Side-chain swaps in a minibinder against a Solirubrobacter receiver domain

The target is a response regulator receiver domain-containing protein from Solirubrobacter, and the sequence used here may be just one domain of it. The site is a mostly helical surface with adjoining loops, where alanines and larger hydrophobic side chains lie among glutamines and aspartates.

Target sequence: MRMSVRVLLIDDDARFRSLARAVLDASGLDVIGEAGTAADGAVFAAQLEPDAILLDCGLPDGDGVMLAGQLSALPCSPRVLLTSSDPDATTAEDAVRHGACGFVRKHDLPGEGTDLLAGLA

The starting design is a 94-residue minibinder: SKIEELEEKIEELEEIIEKPEKVVLKDIAKTAKILKKLTKEADKAGGKEKKAIEKEIKAVRKEHEKKFKPQMKGIEKLFKQKSKVEEKLEEAKQ

Predicted complex (target, then binder):
Amino acid sequence: MRMSVRVLLIDDDARFRSLARAVLDASGLDVIGEAGTAADGAVFAAQLEPDAILLDCGLPDGDGVMLAGQLSALPCSPRVLLTSSDPDATTAEDAVRHGACGFVRKHDLPGEGTDLLAGLA
Amino acid sequence: SKIEELEEKIEELEEIIEKPEKVVLKDIAKTAKILKKLTKEADKAGGKEKKAIEKEIKAVRKEHEKKFKPQMKGIEKLFKQKSKVEEKLEEAKQ
């Protein structure tokens, strides 16, 4: 019986991905995959059909805010949470306009971010 | 009116954007299906056979990346054009 939210991490920073995996695991979320680029992230999202995606705004091959629109349009309709270490990367309003469920700073991932990924906010 | 002209331009840009967006989504779905099959095959294989499948997986991902990057840059450029028109529309409403 599946009990946890399945999460895909899309972020080019391997150190952050390790931290995020630990934070999400501690919150009962299941990290089922990782991608370091927008191209890989899009394909992995379609392939793995996650419930939620933690998506960095700044990717080496594209704008994460734009990618959120593509990901949310996939048949699996994942909740896409945008994140960044830059508080001015986007806004929650702009994120929602592009199909994401929200935007959090990376240091707000525990609590606020994990609640949004879980569909609790 | 100026507002109506700007609104019409925005709708034209949305229609122009829709086609490349659908192409990207179709390419993503096709690539994901191929990778899903190859991943299953790799999980069942061992040794030299597994390494050959993993090399094919890498090639499929590379081919997708070569198409995806310019496609997304093209879409991003169109969204920037639309955003500029949206800014003018908000200005005109003031």
């Amino acid at each position: 019986m599946r009990m946890s939210v399945r999460v895909l991490l899309i972020d080019d920073d391997a150190r952050f991905r390790s931290l995020a995996r630990a934070v999400l695991d501690a919150s009962g979320l299941d990290v089922i995959g990782e991608a370091g680029t927008a191209a890989d992230g899009a394909v992995f999202a379609a392939q793995l059909e996650p419930d939620a995606i933690l998506l960095d705004c700044g990717l080496p091959d594209g704008d994460g805010v734009m990618l959120a629109g593509q990901l949310s349009a996939l048949p699996c309709s994942p909740r896409v949470l945008l994140t960044s270490s830059d508080p001015d990367a986007t806004t929650a309003e702009d994120a929602v306009r592009h199909g994401a469920c929200g935007f959090v700073r990376k240091h707000d991932l525990p609590g606020e971010g994990t609640d949004l990924l879980a569909g609790l906010a | 009116s100026k507002i109506e002209e700007l609104e019409e331009k925005i709708e034209e840009l949305e229609e122009i954007i829709e086609k490349p967006e659908k192409v990207v989504l179709k390419d993503i779905a096709k690539t994901a299906k191929i990778l899903k099959k190859l991943t299953k095959e790799a999980d069942k294989a061992g040794g030299k056979e597994k390494k050959a499948i993993e090399k094919e997986i890498k090639a499929v991902r590379k081919e997708h990346e070569k198409k995806f990057k310019p496609q997304m840059k093209g879409i991003e450029k169109l969204f920037k054009q639309k955003s500029k028109v949206e800014e003018k529309l908000e200005e005109a409403k003031q």

All structures here, and all gains and losses in binding, are computed predictions that no experiment has checked.

The binder meets the site with two helices. On helix 1, Leu25, Ile28, Thr31, Ala32 and Leu35 lie against a patch that includes the target's Ala42, Val43, Ala46 and Ala73. Helix 2 runs from Arg61, beside the target's Asp40, to Phe79, beside the target's Met66. Every swap is in the binder, and each mutant is made from the best design so far and compared with it.

The first mutant pairs Ala32Ser with Arg61Val and is predicted to bind far worse. In the starting design, Ala32 rests against the target's Ala46 and Gln47, while Arg61 forms a salt bridge with the target's Asp40 and leans on its Phe44. Serine adds a hydroxyl to a close contact, and valine has neither the charge nor the reach of arginine. The mutant cannot be placed reliably on the target, so its new contacts are unknown, and either swap could be responsible.

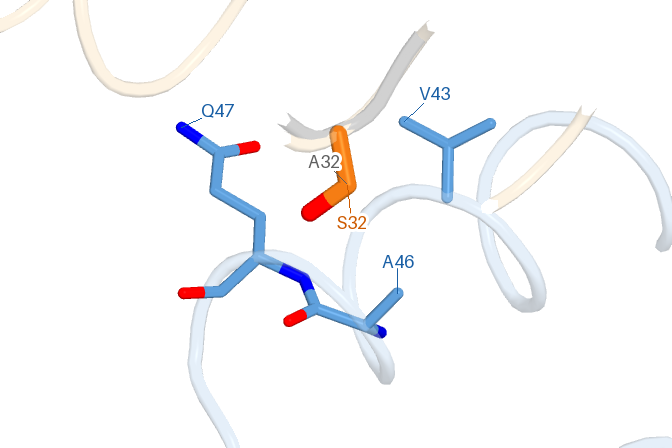
Ala32Ser overlaid on the earlier design's pose, with the old side chain gray, the new one orange, and target Val43, Ala46 and Gln47 blue. Throughout, dashed lines are the polar contacts of just the one model drawn; the description keeps to bonds found in a majority of the models.

With Leu25Phe and Arg61Val, the modelled interface deteriorates sharply. Leu25 normally sits against the target's Gln70 and Ala73, where a rigid ring may fit less easily, but no dependable binding arrangement emerges to show this. Because both mutants share Arg61Val, suspicion falls on the lost salt bridge, although neither isolates it.

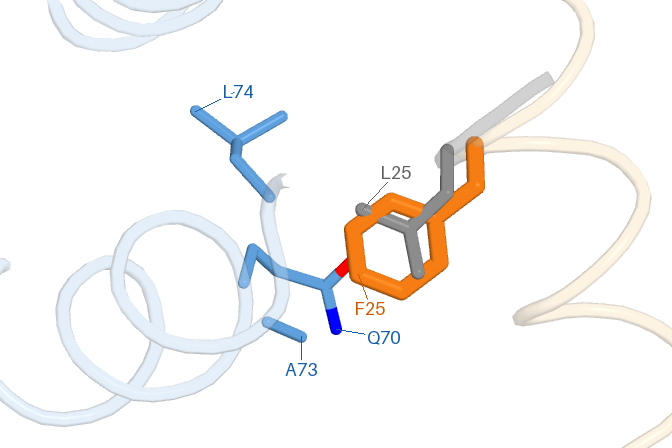
Leu25Phe overlaid on the earlier pose, beside target Gln70, Ala73 and Leu74.

His64Phe together with Glu65Ala is predicted to bind worse. On helix 2, His64 hydrogen-bonds to the backbone of the target's Ala39 and touches both that residue and the target's Val43. Glu65 also touches target Ala39. Phenylalanine cannot make the hydrogen bond and alanine offers less surface, but the mutant's placement is too uncertain to tell which matters.

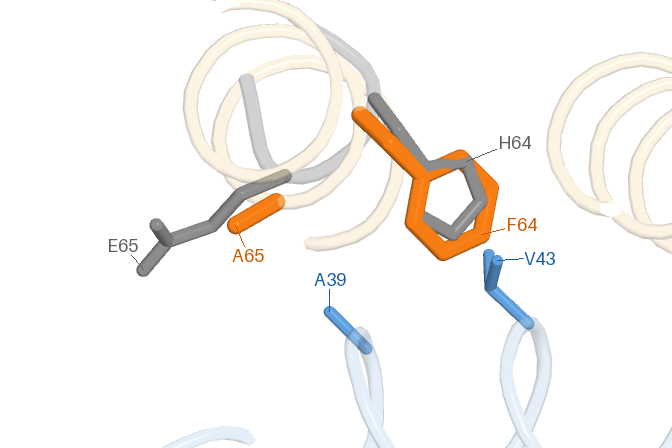
His64Phe and Glu65Ala superimposed on the earlier pose, with target Ala39 and Val43.

Combining Arg61Pro with His64Phe also makes the modelled interface deteriorate. The pair removes the side chains that bond to the target's Asp40 and Ala39, and proline, which lacks a backbone amide hydrogen, may distort helix 2. No trustworthy complex results, and the starting design remains the best design so far.

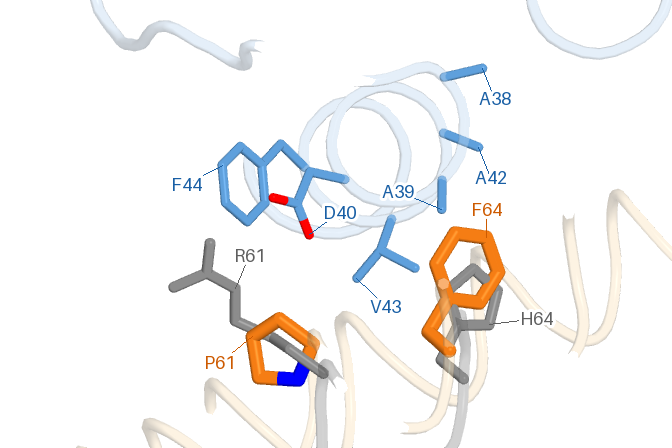
Arg61Pro and His64Phe on the earlier pose, near target Ala39, Asp40, Val43 and Phe44.

Glu76Lys, made alone, is predicted to bind far better. Glu76 on helix 2 holds a negative charge close to the target's negative Asp63. Lysine instead forms a salt bridge with that aspartate and lies against both it and the target's Met66. Turning repulsion into attraction is the likely reason for the gain, perhaps helped by lysine's long hydrocarbon stem. Elsewhere, binder Val24 gains contact with target Gln70, and binder Ala32 loses its packing against target Gln47. This mutant becomes the best design so far, and Lys76 is carried forward.

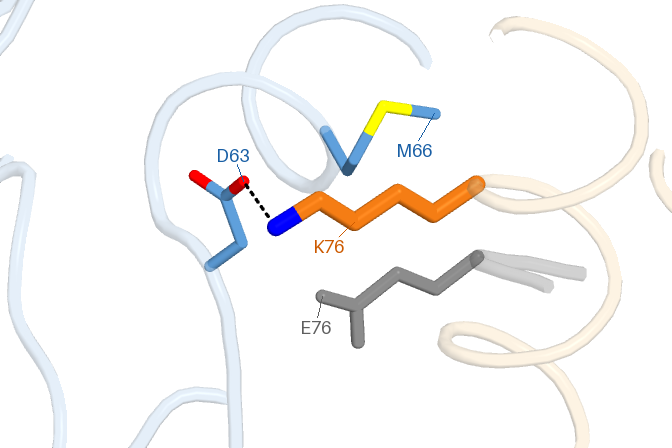
Glu76Lys with target Asp63 and Met66.

The single swap Phe68Leu makes the modelled interface deteriorate severely. Phe68, midway along the contacting stretch of helix 2, covers the target's Ala38, Ala39, Ala42 and Leu67. With leucine there, the binder has no well-defined position on the target. Being hydrophobic is apparently not enough: alanines project very little, and a broad ring probably fills the space above them better than leucine can.

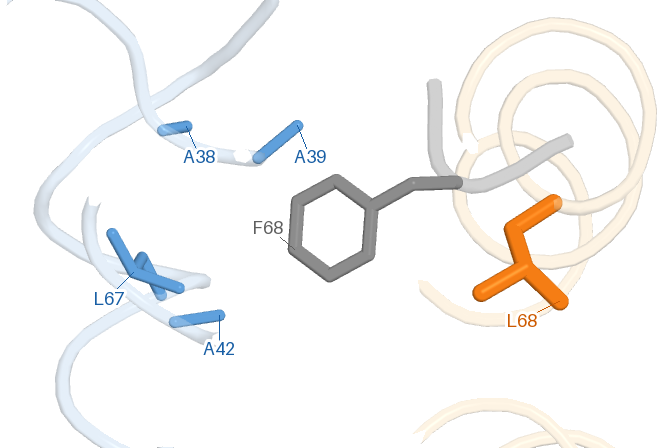
Phe68Leu overlaid on the earlier pose, among target Ala38, Ala39, Ala42 and Leu67.

A mutant carrying His64Leu and Phe79Tyr is predicted to bind much worse. Beforehand, His64 contacts the target's Ala39 and Val43, and Phe79 contacts its Met66. One swap trades a flat ring for a branched chain, and the other adds a polar hydroxyl near a hydrophobic contact. Either might disturb packing, and there is no reliable complex to separate them.

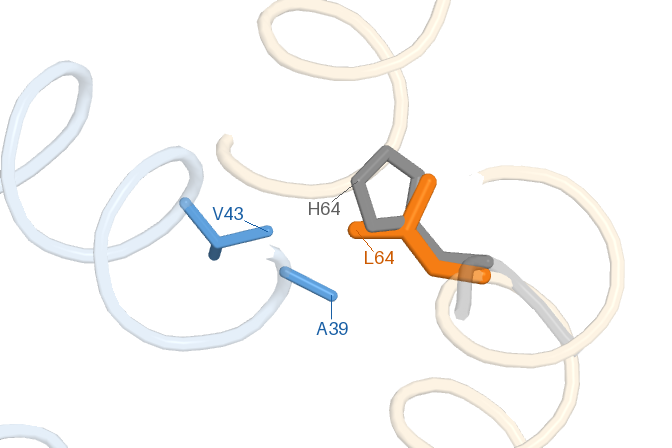
His64Leu beside target Ala39 and Val43.

When Glu65Arg is joined by Lys69Glu, the modelled interface deteriorates greatly. Packing partners stay the same, with position 65 on the target's Ala39 and position 69 on its Asp61. The charges differ, however. The mutant removes the acidic Glu65 from near that aspartate but puts another acid directly against it, in place of a lysine. This plausibly costs more than it gains, though the bulky arginine may contribute too.

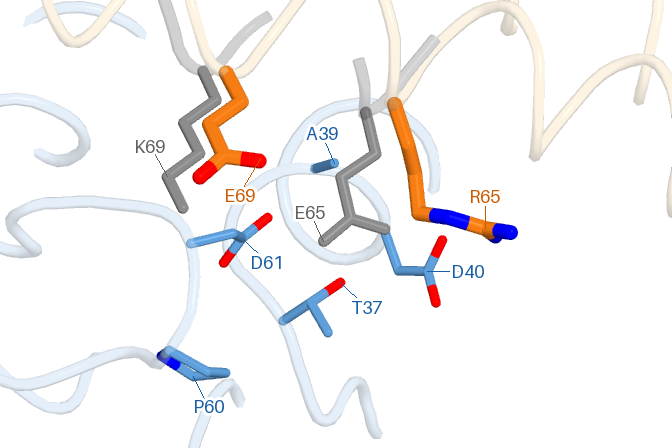
Glu65Arg and Lys69Glu with target Thr37, Ala39, Asp40, Pro60 and Asp61.

Ala32Met by itself is predicted to bind far worse. In the best design so far, Ala32 nestles against the target's Ala46 and has a backbone hydrogen bond with its Gln47. The mutant yields no credible docking. Helix 1 probably approaches the target too closely here to leave room for methionine.

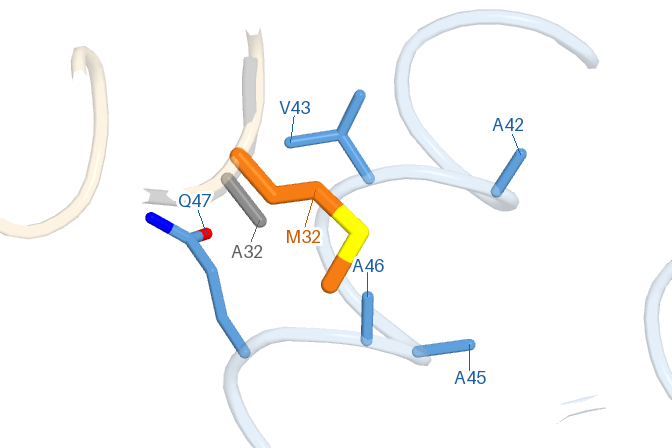
Ala32Met superimposed on the earlier pose, near target Val43, Ala46 and Gln47.

Glu65Arg plus Met72Trp brings a large deterioration in the modelled interface. Glu65 starts out against the target's Ala39, and Met72 against its Met66 and Gln70, but the new contacts cannot be assigned with confidence. Methionine can bend to fit between neighbours, whereas tryptophan is wide and rigid. Crowding is a reasonable guess, although the effect of Arg65 cannot be separated from it.

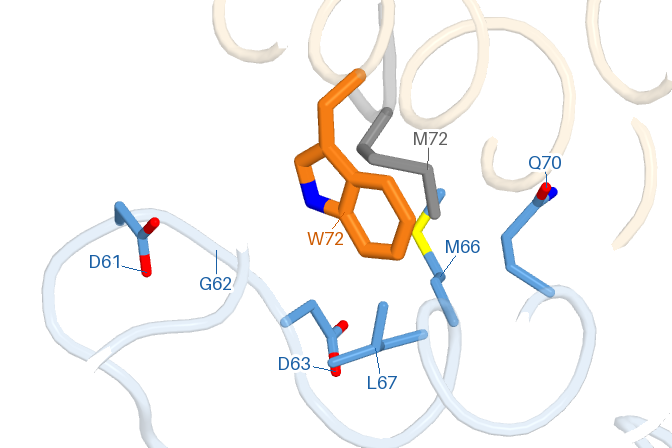
Met72Trp near target Asp63, Met66, Leu67 and Gln70.

The mutant with Glu65Arg and Phe68Val is predicted to bind much worse. Where it would sit on the target is unresolved. Valine is even smaller than leucine and is unlikely to cover the target's alanines and Leu67 as Phe68 does. The result agrees with Phe68Leu, though that single swap is the cleaner evidence.

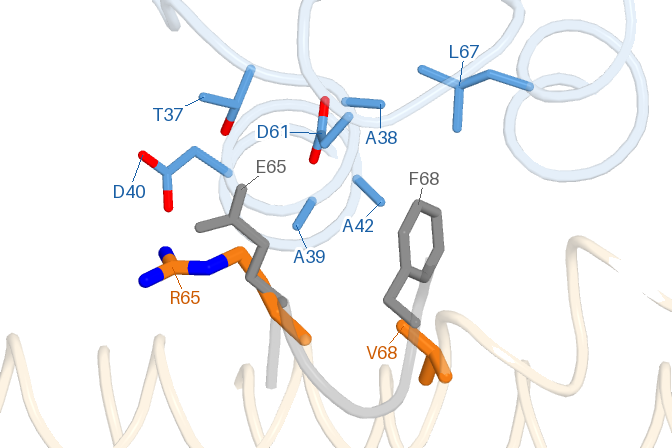
Glu65Arg and Phe68Val on the earlier pose, with target Ala38, Ala39, Ala42, Asp61 and Leu67.

On introducing Ala32Arg and Met72Val, the modelled interface deteriorates steeply. Arginine brings a long, charged chain to the close approach at the target's Ala46, while valine may be too short to span the target's Met66 and Gln70. No settled arrangement is available to check either idea, but the first fits the result for Ala32Met.

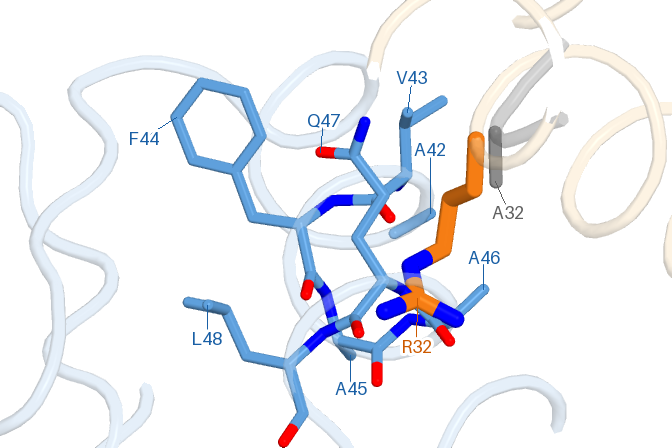
Ala32Arg overlaid on the earlier pose, along target residues Ala42 to Leu48.

Leu25Glu with Glu65Arg is predicted to bind far worse. Leu25 sits against the target's Ala73, whereas glutamate only grazes that residue and the target's Gln70. Arg65 keeps the contact with target Ala39. Replacing hydrophobic packing with a charge that prefers water could explain the loss. Still, every mutant containing Glu65Arg has fared badly, so the arginine may share the blame.

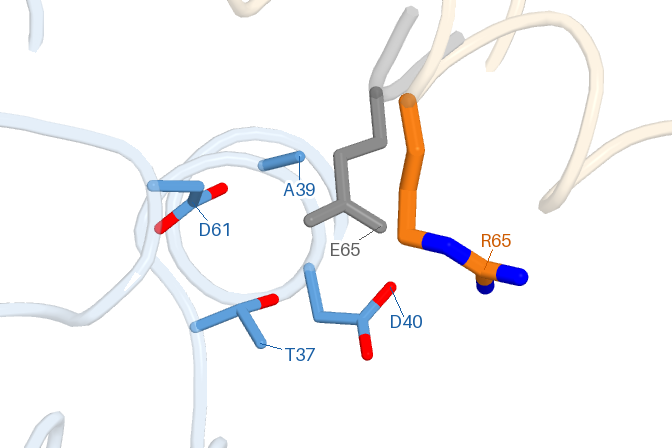
Glu65Arg with target Thr37, Ala39, Asp40 and Asp61.

Thr31Leu and Phe79Lys together make the modelled interface deteriorate heavily. Thr31 on helix 1 originally meets the target's Val43, and Phe79 meets its Met66. The mutant's own contacts are uncertain. Leucine may be too large for the first spot, and lysine may be a poor substitute for an aromatic face against methionine.

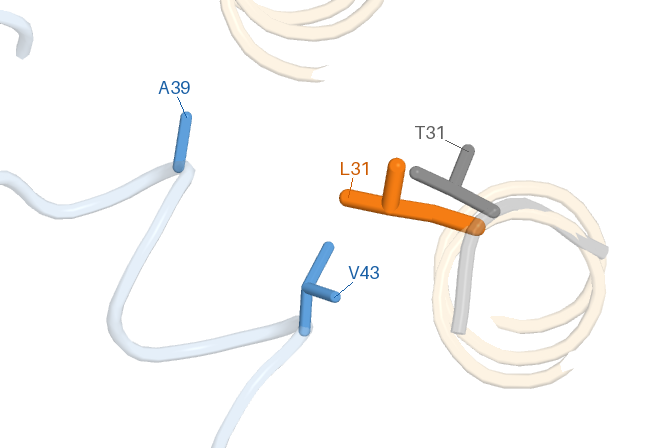
Thr31Leu superimposed on the earlier pose, beside target Ala39 and Val43.

The pair Ala29Ile and Lys36Arg is predicted to bind better. Both positions are on helix 1, where Ala29 has no consistent target contact and Lys36 merely brushes the target's Gln47. Isoleucine now reaches Pro75 in a target loop, and arginine hydrogen-bonds to the backbone of the target's Ala46. Binder Leu25 also gains a backbone hydrogen bond with target Gln70 and contact with target Leu74, while binder Ala32 again packs against target Gln47. Both swaps appear to extend the interface from little-used positions, so neither gets sole credit. Both are kept in the new best design so far.

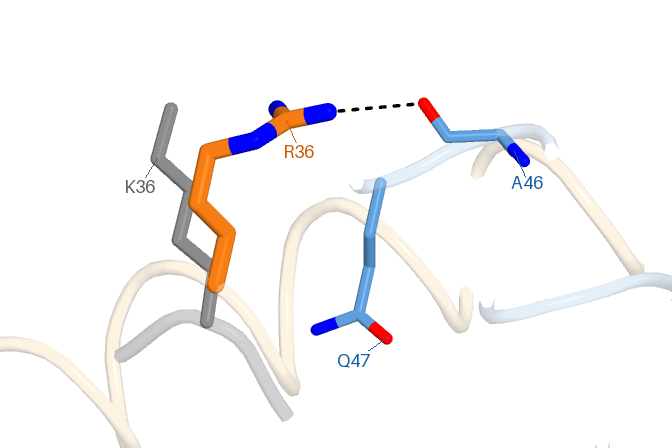
Lys36Arg with target Ala46 and Gln47.

With Ile29Trp and His64Met, the modelled interface deteriorates sharply. Despite its size, tryptophan loses isoleucine's contact with the target's Pro75 and finds no lasting replacement. Methionine gives up histidine's hydrogen bond and packing at the target's Ala39 and only skims its Val43. Binder Leu25 also loses its recent gains with target Gln70 and Leu74, suggesting that both helices sit less snugly.

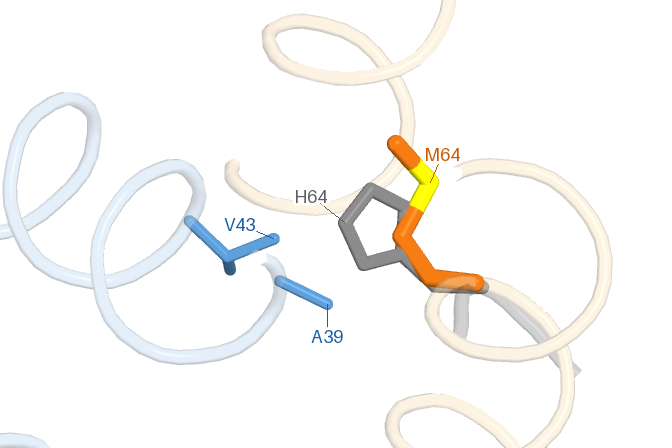
His64Met beside target Ala39 and Val43.

His64Phe combined with Glu65Ser is predicted to bind better. Phenylalanine loses the backbone hydrogen bond to the target's Ala39 but keeps a flat ring against that residue and the target's Val43, both nonpolar. Serine makes only glancing contact with the target's Ala39 and Asp61, and it removes a negative charge from near that aspartate. Either change could help, and both are kept. Recall that His64Phe with Glu65Ala is predicted to bind worse in the starting design. The difference could lie in serine versus alanine or in the swaps acquired since, and the contacts do not settle it.

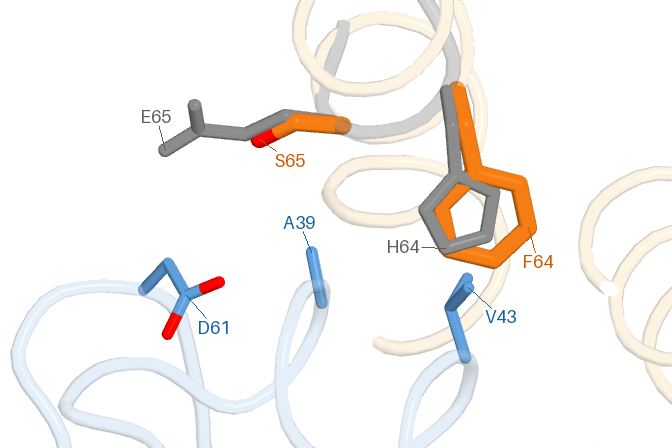
His64Phe and Glu65Ser with target Ala39, Val43 and Asp61.

This mutant is the best design overall. It carries Ala29Ile, Lys36Arg, His64Phe, Glu65Ser and Glu76Lys, has a confidently modelled interface, and is predicted to bind far better than the starting design.

Final sequence: SKIEELEEKIEELEEIIEKPEKVVLKDIIKTAKILRKLTKEADKAGGKEKKAIEKEIKAVRKEFSKKFKPQMKGIKKLFKQKSKVEEKLEEAKQ

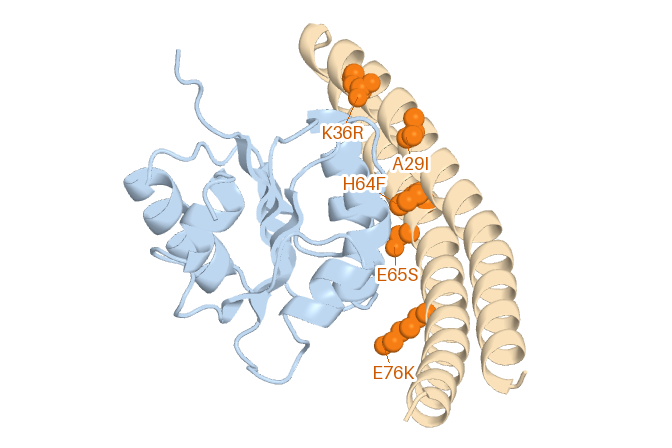
The whole final complex, with the target pale blue, the binder pale orange, and side chains that differ from the start as orange spheres.

Against this target, the predictions favor a closely fitted hydrophobic face bordered by complementary charges. On the binder's helix 2, that means a broad aromatic ring at 68 over the target's alanines, supported by phenylalanine at 64, flexible methionine at 72 and phenylalanine at 79. The benefit of Phe64 is seen only alongside Ser65 and the other retained swaps. The target's Asp40, Asp61 and Asp63 are met by the binder's positive Arg61, Lys69 and Lys76, with the clearest evidence at 76. Position 65 does best with small, neutral serine.

On the binder's helix 1, the predictions favor a very small residue at 32, modest bulk at 31, medium-sized hydrophobic side chains at 25 and 29, and an arginine at 36 that can reach the target's backbone. They argue most directly against shrinking Phe68, enlarging Ala32 or leaving an acid at 76. On the weaker evidence of paired swaps, they also disfavor acids at 25 and 69, tryptophan at 29 or 72, arginine at 65, nonaromatic residues at 64, and the loss of Arg61.